# Fitting an antibody to an NfeD-like domain

A surface with few charges gives a binder little electrostatic guidance. Nonpolar side chains must fit by shape, and any polar group that gives up its water needs a new hydrogen-bond partner. That is the problem posed by this site on an NfeD-like C-terminal domain-containing protein from Mycobacteriales, a patch of strands and loops rich in aliphatic residues, threonine and glycine. All structures and binding effects described here are computed, and none has been measured.

Target sequence: MTDPVQGLTGTISTPIRGAGALGEVLVAIRGGTELYIARATEPIEVGATVLIVAVHPGRIVDVVPWIPLTSE

Starting antibody Fv: VH: QVQLVESGPEMRKPGESLKISCKTSGYSSKYLTIAWVRQLPGKGLQWMGIIIFIIRLARYHPSVQGHVTMSTDSSLTTAYLQWSSLKASDTGIYYCARVVRGDGDHHVFDSWGQGTLVTVSS VL: DIQLTQSPDSLAVSLGERATINCKSSQSLVHFLFNKNNLAWYQHKSGQPPKLLFFWASNRVSGVSDRFSGSGSGTDFTLTIDNLQAEDVALYYCQHEFNFEFNFGQGTKLEIK

The two are predicted to dock like this:
């Protein structure tokens, strides 16, 4: 099973201010934590959990917000 | 409310193909991740894998890798579980479940389909 | 790989009494980043889909009776059902998750004595 970060979740450590802005995401992988440069189409605040949907050269990932447990 | 409705019971012979479905309702679903969980006769629950809708990426438990395929439709509203060649040992109940995160980075199955009975016998 | 072993495999408990179900993991389930235990509990009644009871070992899901409690840390976890009711007859499963890889314990069957 190949382990690219695509499809993993991570925690935003530097906020993404919006489309065209860069932030950072921490990913638990390979028994440790790795930091990636993060892009999104919408603002995402520090501490949010995100899904990694694409991986690019230079340790850059595209992320989307991850869905929290929904109350009824 | 999110609901998951699975396709009906199936009867097949070994070697036949089968595709069962799990339709999500009431929400445009590109952010959904759906797990498949089975219960074989006399056994407990076994996680089989997930399908991450937005990137169409499946991840499998090693025990079913290469035996099943998990996918989603073009509108990202239905998850599929598919066999190209069923075995008698595939007989069991197959559940789909929505994967959500609890608090922080802990993923759980909060909503479940009703289960699909698959019977494979000669 | 992390293995979850539940004990006992089955138990019978009188109505109104306390049922205790244990789950032991082969490794610590403490999430290295969040410092919480990455364990869930599910109830599976005959003829119904499974139902989530707890996440992070002890966080009760909305709608789950306060007769149920989850506890434990590291490798040893407990699901406790106080004032046992007939409706609690079910299989109970612990589950571990990390990076979308899920493992269930083998299950514990709870019956009325």
């Amino acid at each position: 099973m190949t382990d690219p970060v695509q499809g993993l979740t991570g925690t935003i450590s530097t906020p993404i201010r919006g489309a065209g802005a860069l932030g950072e995401v921490l990913v638990a992988i390979r028994g440790g934590t790795e930091l990636y440069i993060a892009r999104a189409t919408e603002p995402i605040e520090v501490g949010a959990t995100v899904l990694i949907v694409a991986v690019h050269p230079g340790r850059i990932v595209d992320v989307v917000p991850w869905i929290p447990l929904t109350s009824e | 409310q999110v609901q998951l409705v699975e396709s009906g019971p199936e009867m097949r012979k070994p070697g036949e193909s089968l595709k069962i479905s799990c339709k999500t309702s009431g929400y445009s679903s590109k952010y959904l991740t759906i797990a498949w969980v089975r219960q074989l006769p006399g056994k407990g629950l076994q996680w089989m894998g997930i399908i991450i809708f937005i990137i169409r990426l499946a991840r499998y438990h090693p025990s079913v890798q290469g035996h099943v395929t998990m996918s989603t439709d073009s509108s990202l509203t239905t998850a599929y579980l598919q066999w190209s060649s069923l075995k008698a040992s595939d007989t069991g109940i197959y559940y789909c479940a929505r994967v959500v995160r609890g608090d922080g980075d802990h993923h759980v199955f909060d909503s479940w389909g009703q289960g699909t009975l698959v019977t494979v016998s000669s | 790989d992390i293995q979850l072993t539940q004990s006992p495999d089955s138990l019978a408990v009188s109505l109104g009494e306390r049922a205790t179900i244990n789950c032991k993991s082969s490794q610590s389930l403490v999430h290295f980043l969040f410092n919480k235990n990455n364990l869930a509990w599910y109830q599976h009644k005959s003829g119904q889909p499974p139902k989530l009871l707890f996440f992070w070992a002890s966080n009760r899901v909305s709608g789950v009776s306060d007769r149920f409690s989850g506890s434990g840390s590291g490798t040893d976890f407990t699901l406790t059902i106080d004032n046992l009711q007939a409706e609690d007859v079910a299989l109970y499963y612990c589950q571990h998750e990390f990076n979308f890889e899920f493992n269930f314990g083998q299950g514990t069957k709870l019956e009325i004595k």

Heavy-chain residues carry the prefix H:, light-chain residues carry L:, and target residues have no prefix. Numbering runs sequentially along each chain instead of following an antibody scheme. Each mutant is built on and compared with the baseline, the best design so far.

## The antibody's loops

The first mutation, L:Phe34Tyr, adds a hydroxyl to a ring in CDR-L1. The starting design has no reliably modelled position on the target, so its residues cannot be assigned contacts. The mutant is expected to bind about as strongly as the baseline and is not kept. The tyrosine hydrogen-bonds to Thr11, evidently to little net effect.

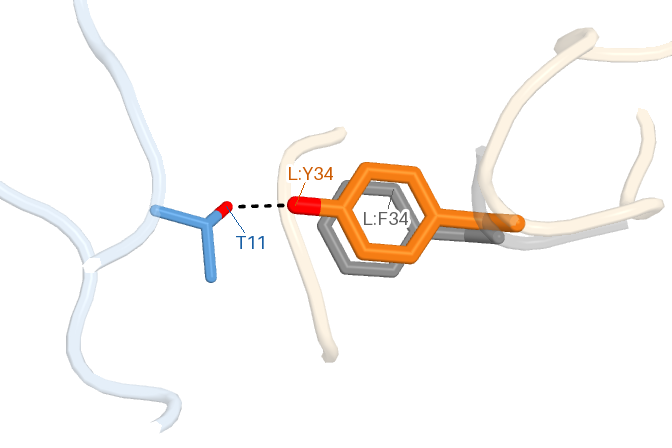
L:Phe34Tyr beside Thr11, with the old side chain gray, the new one orange and target residues blue. Only one of the repeated predictions is pictured each time, with dashes for its possible hydrogen bonds; the text follows the consensus of the predictions, so the two can differ.

H:Val100Tyr + H:Arg101Asp + L:Asn99Trp enlarges residues in CDR-H3 and CDR-L3 and reverses a CDR-H3 charge, all at positions without known partners. The result is a poorer predicted binder. Its placement is also uncertain, so contacts offer no explanation.

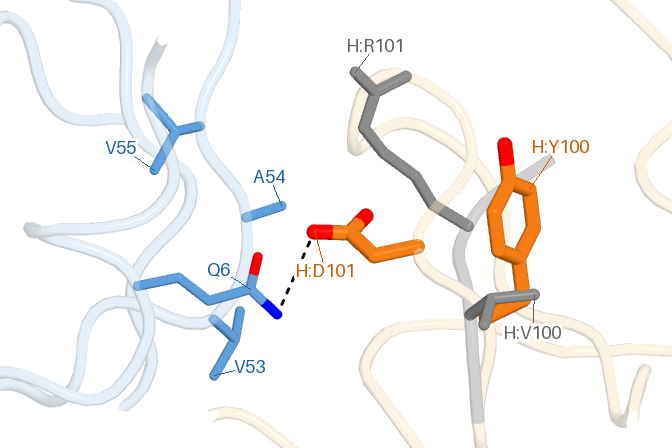
H:Arg101Asp and H:Val100Tyr with Gln6, Val53, Ala54 and Val55, the old binder laid onto the new pose.

Next, H:Ile55Ser + H:Asp105Tyr removes nonpolar bulk from CDR-H2 and trades a CDR-H3 charge for a ring, again with no contacts to go on. The pair is predicted to destabilize the complex. Docking remains unresolved, and either mutation could be responsible.

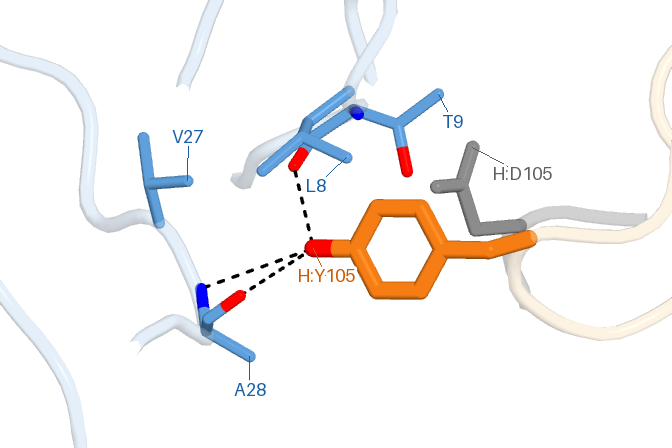
H:Asp105Tyr with Leu8, Thr9, Val27 and Ala28, the old binder laid onto the new pose.

H:Gly102Asn + H:Gly104Val + L:Leu33Pro replaces flexible glycines in CDR-H3 and puts proline into CDR-L1, at positions whose partners are likewise unknown. Predicted binding is essentially unchanged, and the starting design stays the baseline. These substitutions should restrict the loops' motion, but no dependable pose emerges.

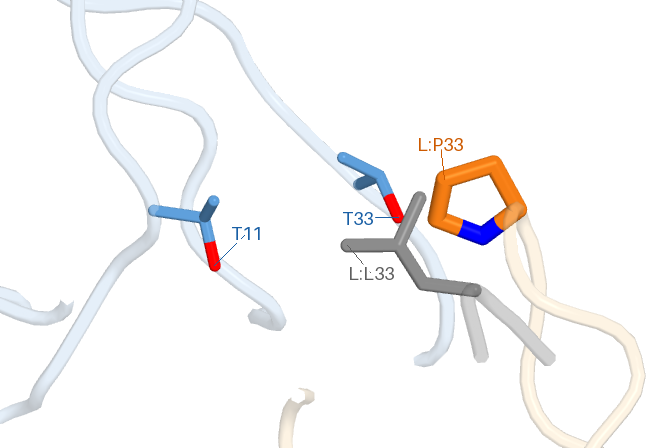
L:Leu33Pro with Thr11 and Thr33.

## CDR-L3, CDR-H2 and the target's strands

H:Lys30Pro + L:Phe98Tyr pairs a proline in CDR-H1 with a new hydroxyl in CDR-L3; neither old residue has an established contact. This mutant is a better predicted binder and becomes the baseline, now with a defined pose. L:Tyr98 rests against Ala28, Ile29 and Gly31 and hydrogen-bonds to the backbone of Ile29, Gly31 and Gly32. Glycine leaves the main chain accessible, which plausibly suits a ring tipped with a hydroxyl. H:Pro30 makes no lasting contact, but it may shape its loop, so the credit cannot be divided.

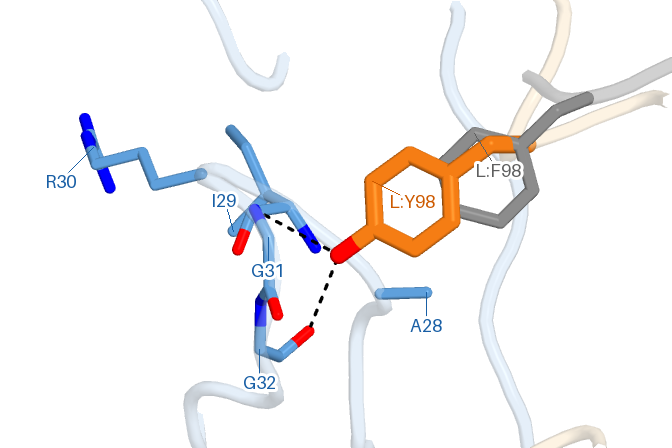
L:Phe98Tyr with the target segment from Ala28 to Gly32.

H:Ile54Val + L:Tyr98His + L:Phe100Lys alters that tyrosine, an isoleucine that grazes Leu51, and a phenylalanine lying against Thr9 and Trp66. The mutant is expected to be a weaker binder, and its pose is no longer trustworthy. Histidine may fall short of the backbone that tyrosine reaches, and lysine brings a charge where a ring was packed, though neither effect is isolated.

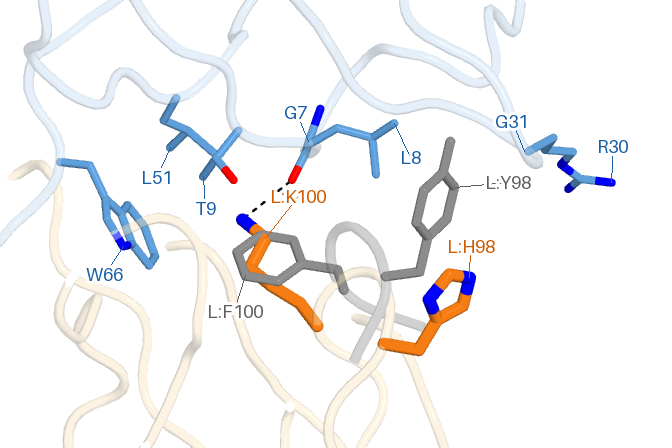
L:Phe100Lys and L:Tyr98His with Gly7, Leu8, Thr9, Arg30, Gly31, Leu51 and Trp66.

H:Ile54Met changes only the CDR-H2 residue that brushes Leu51. It is predicted to stabilize the complex and is carried forward. Methionine settles against both Leu51 and Val64, while L:Phe32 loses its contact with Ala28. The longer, unbranched side chain probably reaches nonpolar surface that isoleucine cannot.

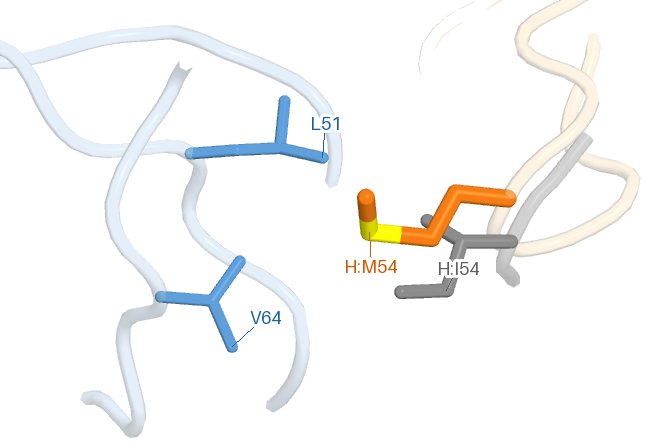
H:Ile54Met with Leu51 and Val64.

H:Tyr27Arg + L:Phe100Tyr replaces a CDR-H1 residue with no persistent contact and the ring that lies on Thr9 and Trp66. Here the outcome is a poorer predicted binder. L:Tyr100 hydrogen-bonds to the Gly7 backbone and packs against Leu8 and Thr9, but it leaves Trp66, and H:His107 loses its hydrogen bond to that tryptophan. The new bond may not repay those losses. H:Arg27 makes no consistent contact, yet could contribute indirectly.

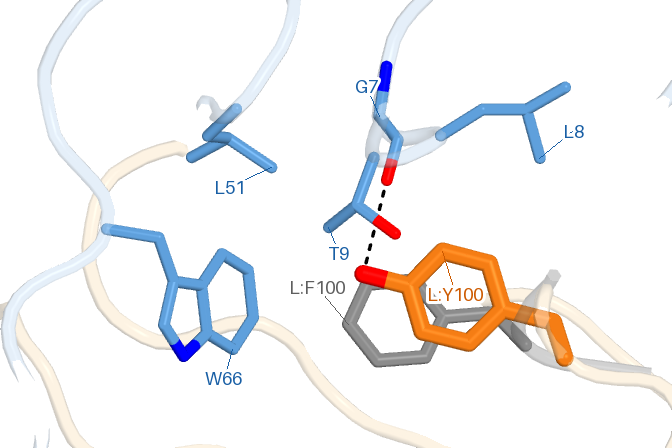
L:Phe100Tyr with Gly7, Leu8, Thr9, Leu51 and Trp66.

H:Arg59Phe + L:Tyr98Ile + L:Asn99Asp changes the tyrosine at the Gly31 loop along with other backbone-binding residues. H:Arg59 hydrogen-bonds to the main chain of Pro4 and Gln6 and leans on Leu8. L:Asn99 nestles against Leu8, Thr9 and Ala28, bonding to the backbone of Thr9 and Ala28 and to the Thr9 side chain. A much weaker binder is expected, with no credible pose. The likely reason is that none of the new side chains normally donates a hydrogen bond, which is what backbone carbonyls need.

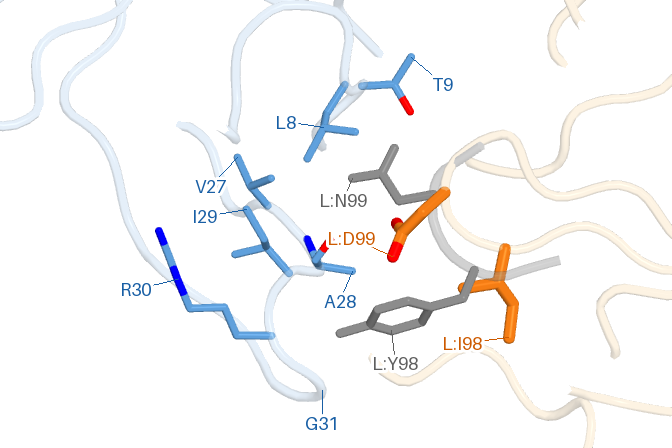
L:Asn99Asp and L:Tyr98Ile with Leu8, Thr9 and the segment from Val27 to Gly31.

L:Asn99Arg alone puts a long, charged side chain in place of the amide between Thr9 and Ala28. The mutation is predicted to destabilize the complex severely. Arginine forms a salt bridge with Asp3 and keeps the Leu8 contact and the Ala28 backbone bond, but gives up Thr9. Elsewhere, H:Tyr31 shifts from Trp66 to Val64, L:Phe100 picks up Gly7, H:Leu32 leaves Leu69 and H:Leu57 leaves Thr2. The position seems to need a compact, neutral fit that a salt bridge cannot replace.

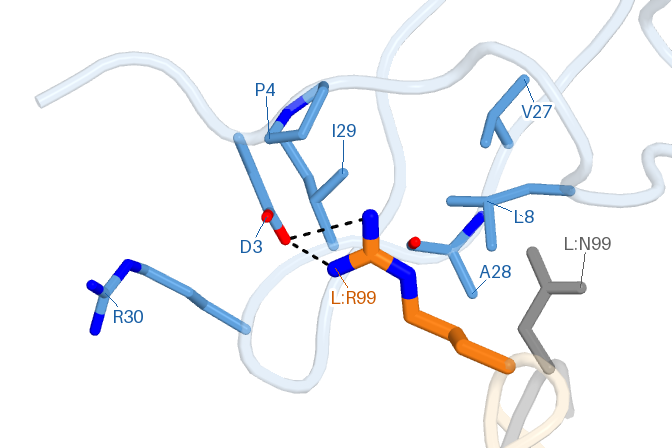
L:Asn99Arg with Asp3, Pro4, Leu8 and the segment from Val27 to Arg30.

## CDR-H1, its neighbors and the ends of the target chain

H:Tyr31Trp + H:Leu32Gln + H:Leu57Phe alters residues that rest, respectively, on Trp66, on Leu69, and on Thr2 and Gln6. The mutant is a far poorer predicted binder and cannot be placed with confidence. Larger rings may crowd these sites, and glutamine is a less natural partner for leucine, but the effects cannot be separated.

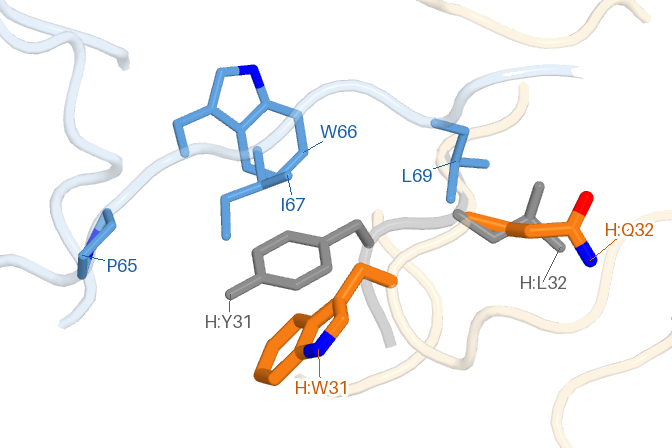
H:Tyr31Trp and H:Leu32Gln with Pro65, Trp66, Ile67 and Leu69, the mutant laid onto the earlier design's pose.

In H:Ile52Asn + L:Phe34Thr, the isoleucine being replaced sits against Gly7, while the phenylalanine only skims Thr11 and Gly47. Binding is expected to be much weaker, and the docking becomes unreliable. Losing the nonpolar cover over Gly7 is a plausible cause, although the lost ring may matter too.

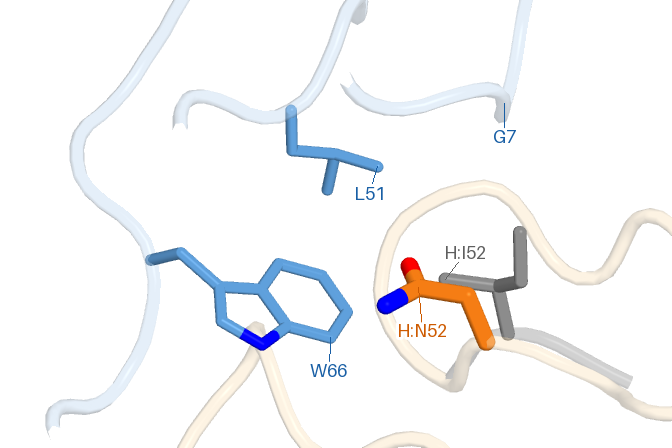
H:Ile52Asn with Gly7, Leu51 and Trp66.

H:Arg59Thr + L:Tyr98Val shortens the residues that bind the backbone at Pro4 and Gln6 and around Gly31. This combination is predicted to destabilize the complex greatly, leaving no well-defined pose. Threonine can donate a hydrogen bond but probably lacks arginine's reach, and valine has neither ring nor hydroxyl.

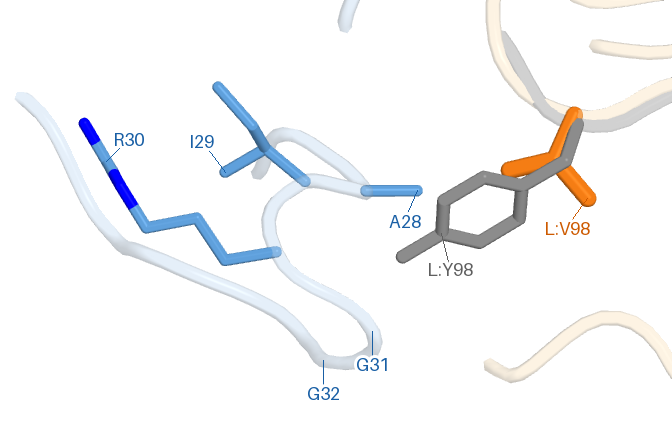
L:Tyr98Val with the segment from Ala28 to Gly32.

H:Tyr27Phe + H:Ser29Lys + H:Ile52Pro changes a tyrosine without a regular partner, a serine in glancing contact with Leu69, and the isoleucine on Gly7. It yields a much poorer predicted binder whose orientation is uncertain. Proline could distort CDR-H2 and spoil the Gly7 contact. Both replacements of H:Ile52 fit a need for its nonpolar shape, though neither is tested alone.

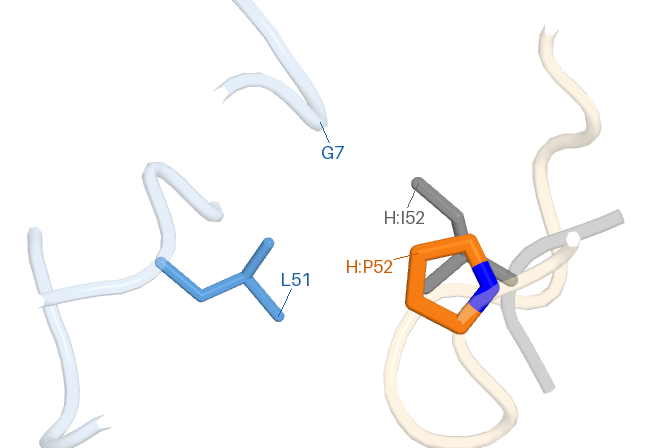
H:Ile52Pro with Gly7 and Leu51.

H:Tyr27Asp + L:Phe32Asn + L:Asn99Arg replaces the same tyrosine, a ring packed on Leu26 and Thr33, and the asparagine bonded to Thr9 and Ala28. The mutant is expected to be a far weaker binder, and no convincing pose remains. The arginine's effect on its own could account for this, so little is learned about the other mutations.

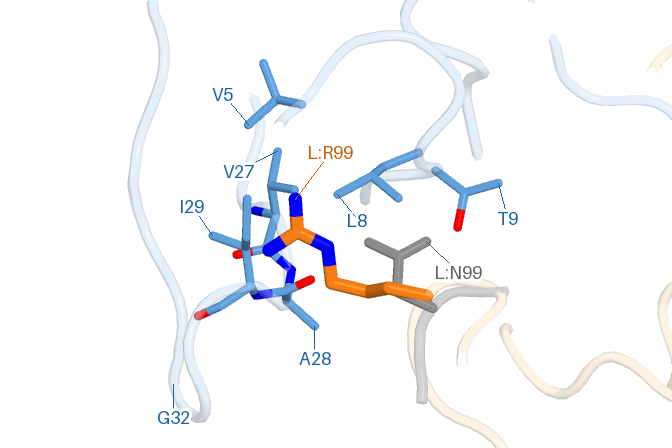
L:Asn99Arg with Val5, Leu8, Thr9, Val27, Ala28, Ile29 and Gly32, the mutant laid onto the earlier design's pose.

H:Thr33Val swaps a hydroxyl for a methyl group on a CDR-H1 residue that only just reaches Trp66. It is predicted to stabilize the complex substantially and becomes the baseline. Valine packs against Trp66, as H:Met54 now does, while H:Ile55 gains Leu51 and H:Arg59 gains Gly7. In exchange, H:Arg98 leaves Leu69, and H:Arg101 loses its packing on Thr49 and its bond to the Trp66 backbone. Because threonine and valine are so alike in shape, the gain probably comes from putting nonpolar surface beside the indole ring and avoiding the cost of burying a hydroxyl.

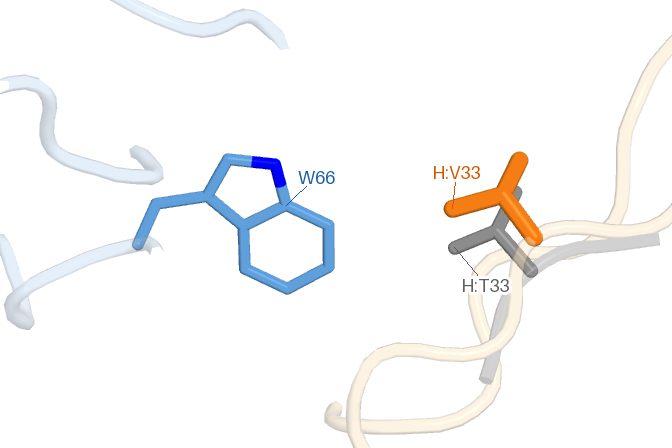
H:Thr33Val with Trp66.

H:Ser28Asn + H:Ser29Phe + H:Gly102Met changes CDR-H1 and CDR-H3 residues of which only H:Ser29 touches the target, lightly, at Leu69. The mutant is expected to be a stronger binder and is kept. H:Met102 packs against Leu69, which H:Tyr27, H:Tyr31 and H:Leu32 no longer contact. H:Arg101 recovers Thr49 and the Trp66 backbone bond, and H:Met54 regains Val64. Methionine on leucine is a plausible source of the gain, but H:Asn28 and H:Phe29, despite making no sustained contact, may help by reshaping their loop.

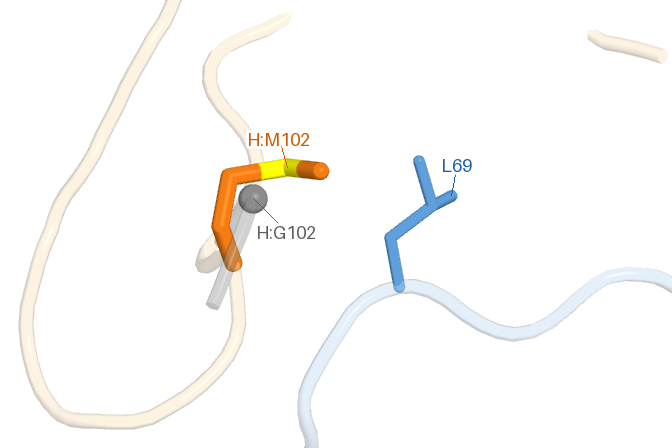
H:Gly102Met with Leu69, the old binder laid onto the new pose.

## The assembled interface

This last mutant is the best design overall, a far better predicted binder than the start, with a confidently modelled interface. It carries H:Ser28Asn + H:Ser29Phe + H:Lys30Pro + H:Thr33Val + H:Ile54Met + H:Gly102Met + L:Phe98Tyr.

Final sequence: VH: QVQLVESGPEMRKPGESLKISCKTSGYNFPYLVIAWVRQLPGKGLQWMGIIIFMIRLARYHPSVQGHVTMSTDSSLTTAYLQWSSLKASDTGIYYCARVVRMDGDHHVFDSWGQGTLVTVSS VL: DIQLTQSPDSLAVSLGERATINCKSSQSLVHFLFNKNNLAWYQHKSGQPPKLLFFWASNRVSGVSDRFSGSGSGTDFTLTIDNLQAEDVALYYCQHEYNFEFNFGQGTKLEIK

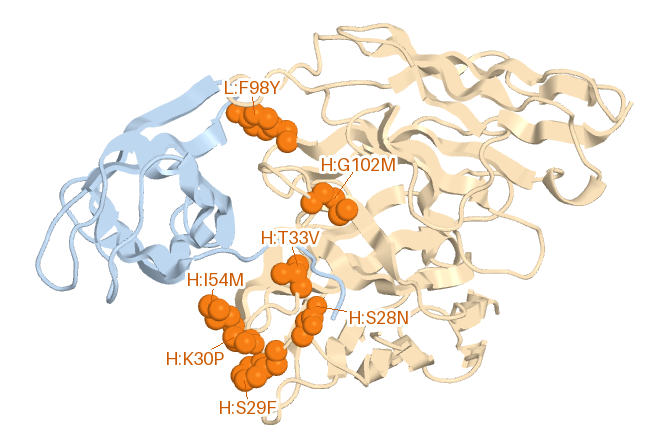
The whole final complex, with the target pale blue, the binder pale orange and side chains that differ from the start as orange spheres.

## What this target wants from a binder

The predictions favor nonpolar packing around Trp66 and the neighboring strands. The clearest evidence comes from single mutations: a small, branched hydrophobe at H:33 against Trp66, and a long, flexible one at H:54 reaching Val64. H:Tyr31 and L:Phe100 also cover Trp66, H:Ile52 covers Gly7, and H:Met102 joins H:Val100 on Leu69, though their individual contributions are less certain.

The favored polar side chains are hydrogen-bond donors of the right length for exposed backbone. These are a compact asparagine at L:99 for Thr9 and Ala28, tyrosine at L:98 for Ile29, Gly31 and Gly32, and arginine at H:59 for Pro4 and Gln6. CDR-H3 adds side-chain bonds from H:Arg101 to Thr49, H:Asp105 to Thr9 and H:His107 to Trp66.

The predictions argue most directly against a long, charged residue at L:99 and a hydroxyl in place of the methyl at H:33. More tentatively, they discourage shorter side chains at L:98 and H:59, asparagine or proline at H:52, and polar additions at L:100. A new hydrogen bond or salt bridge should be weighed against the contacts it displaces.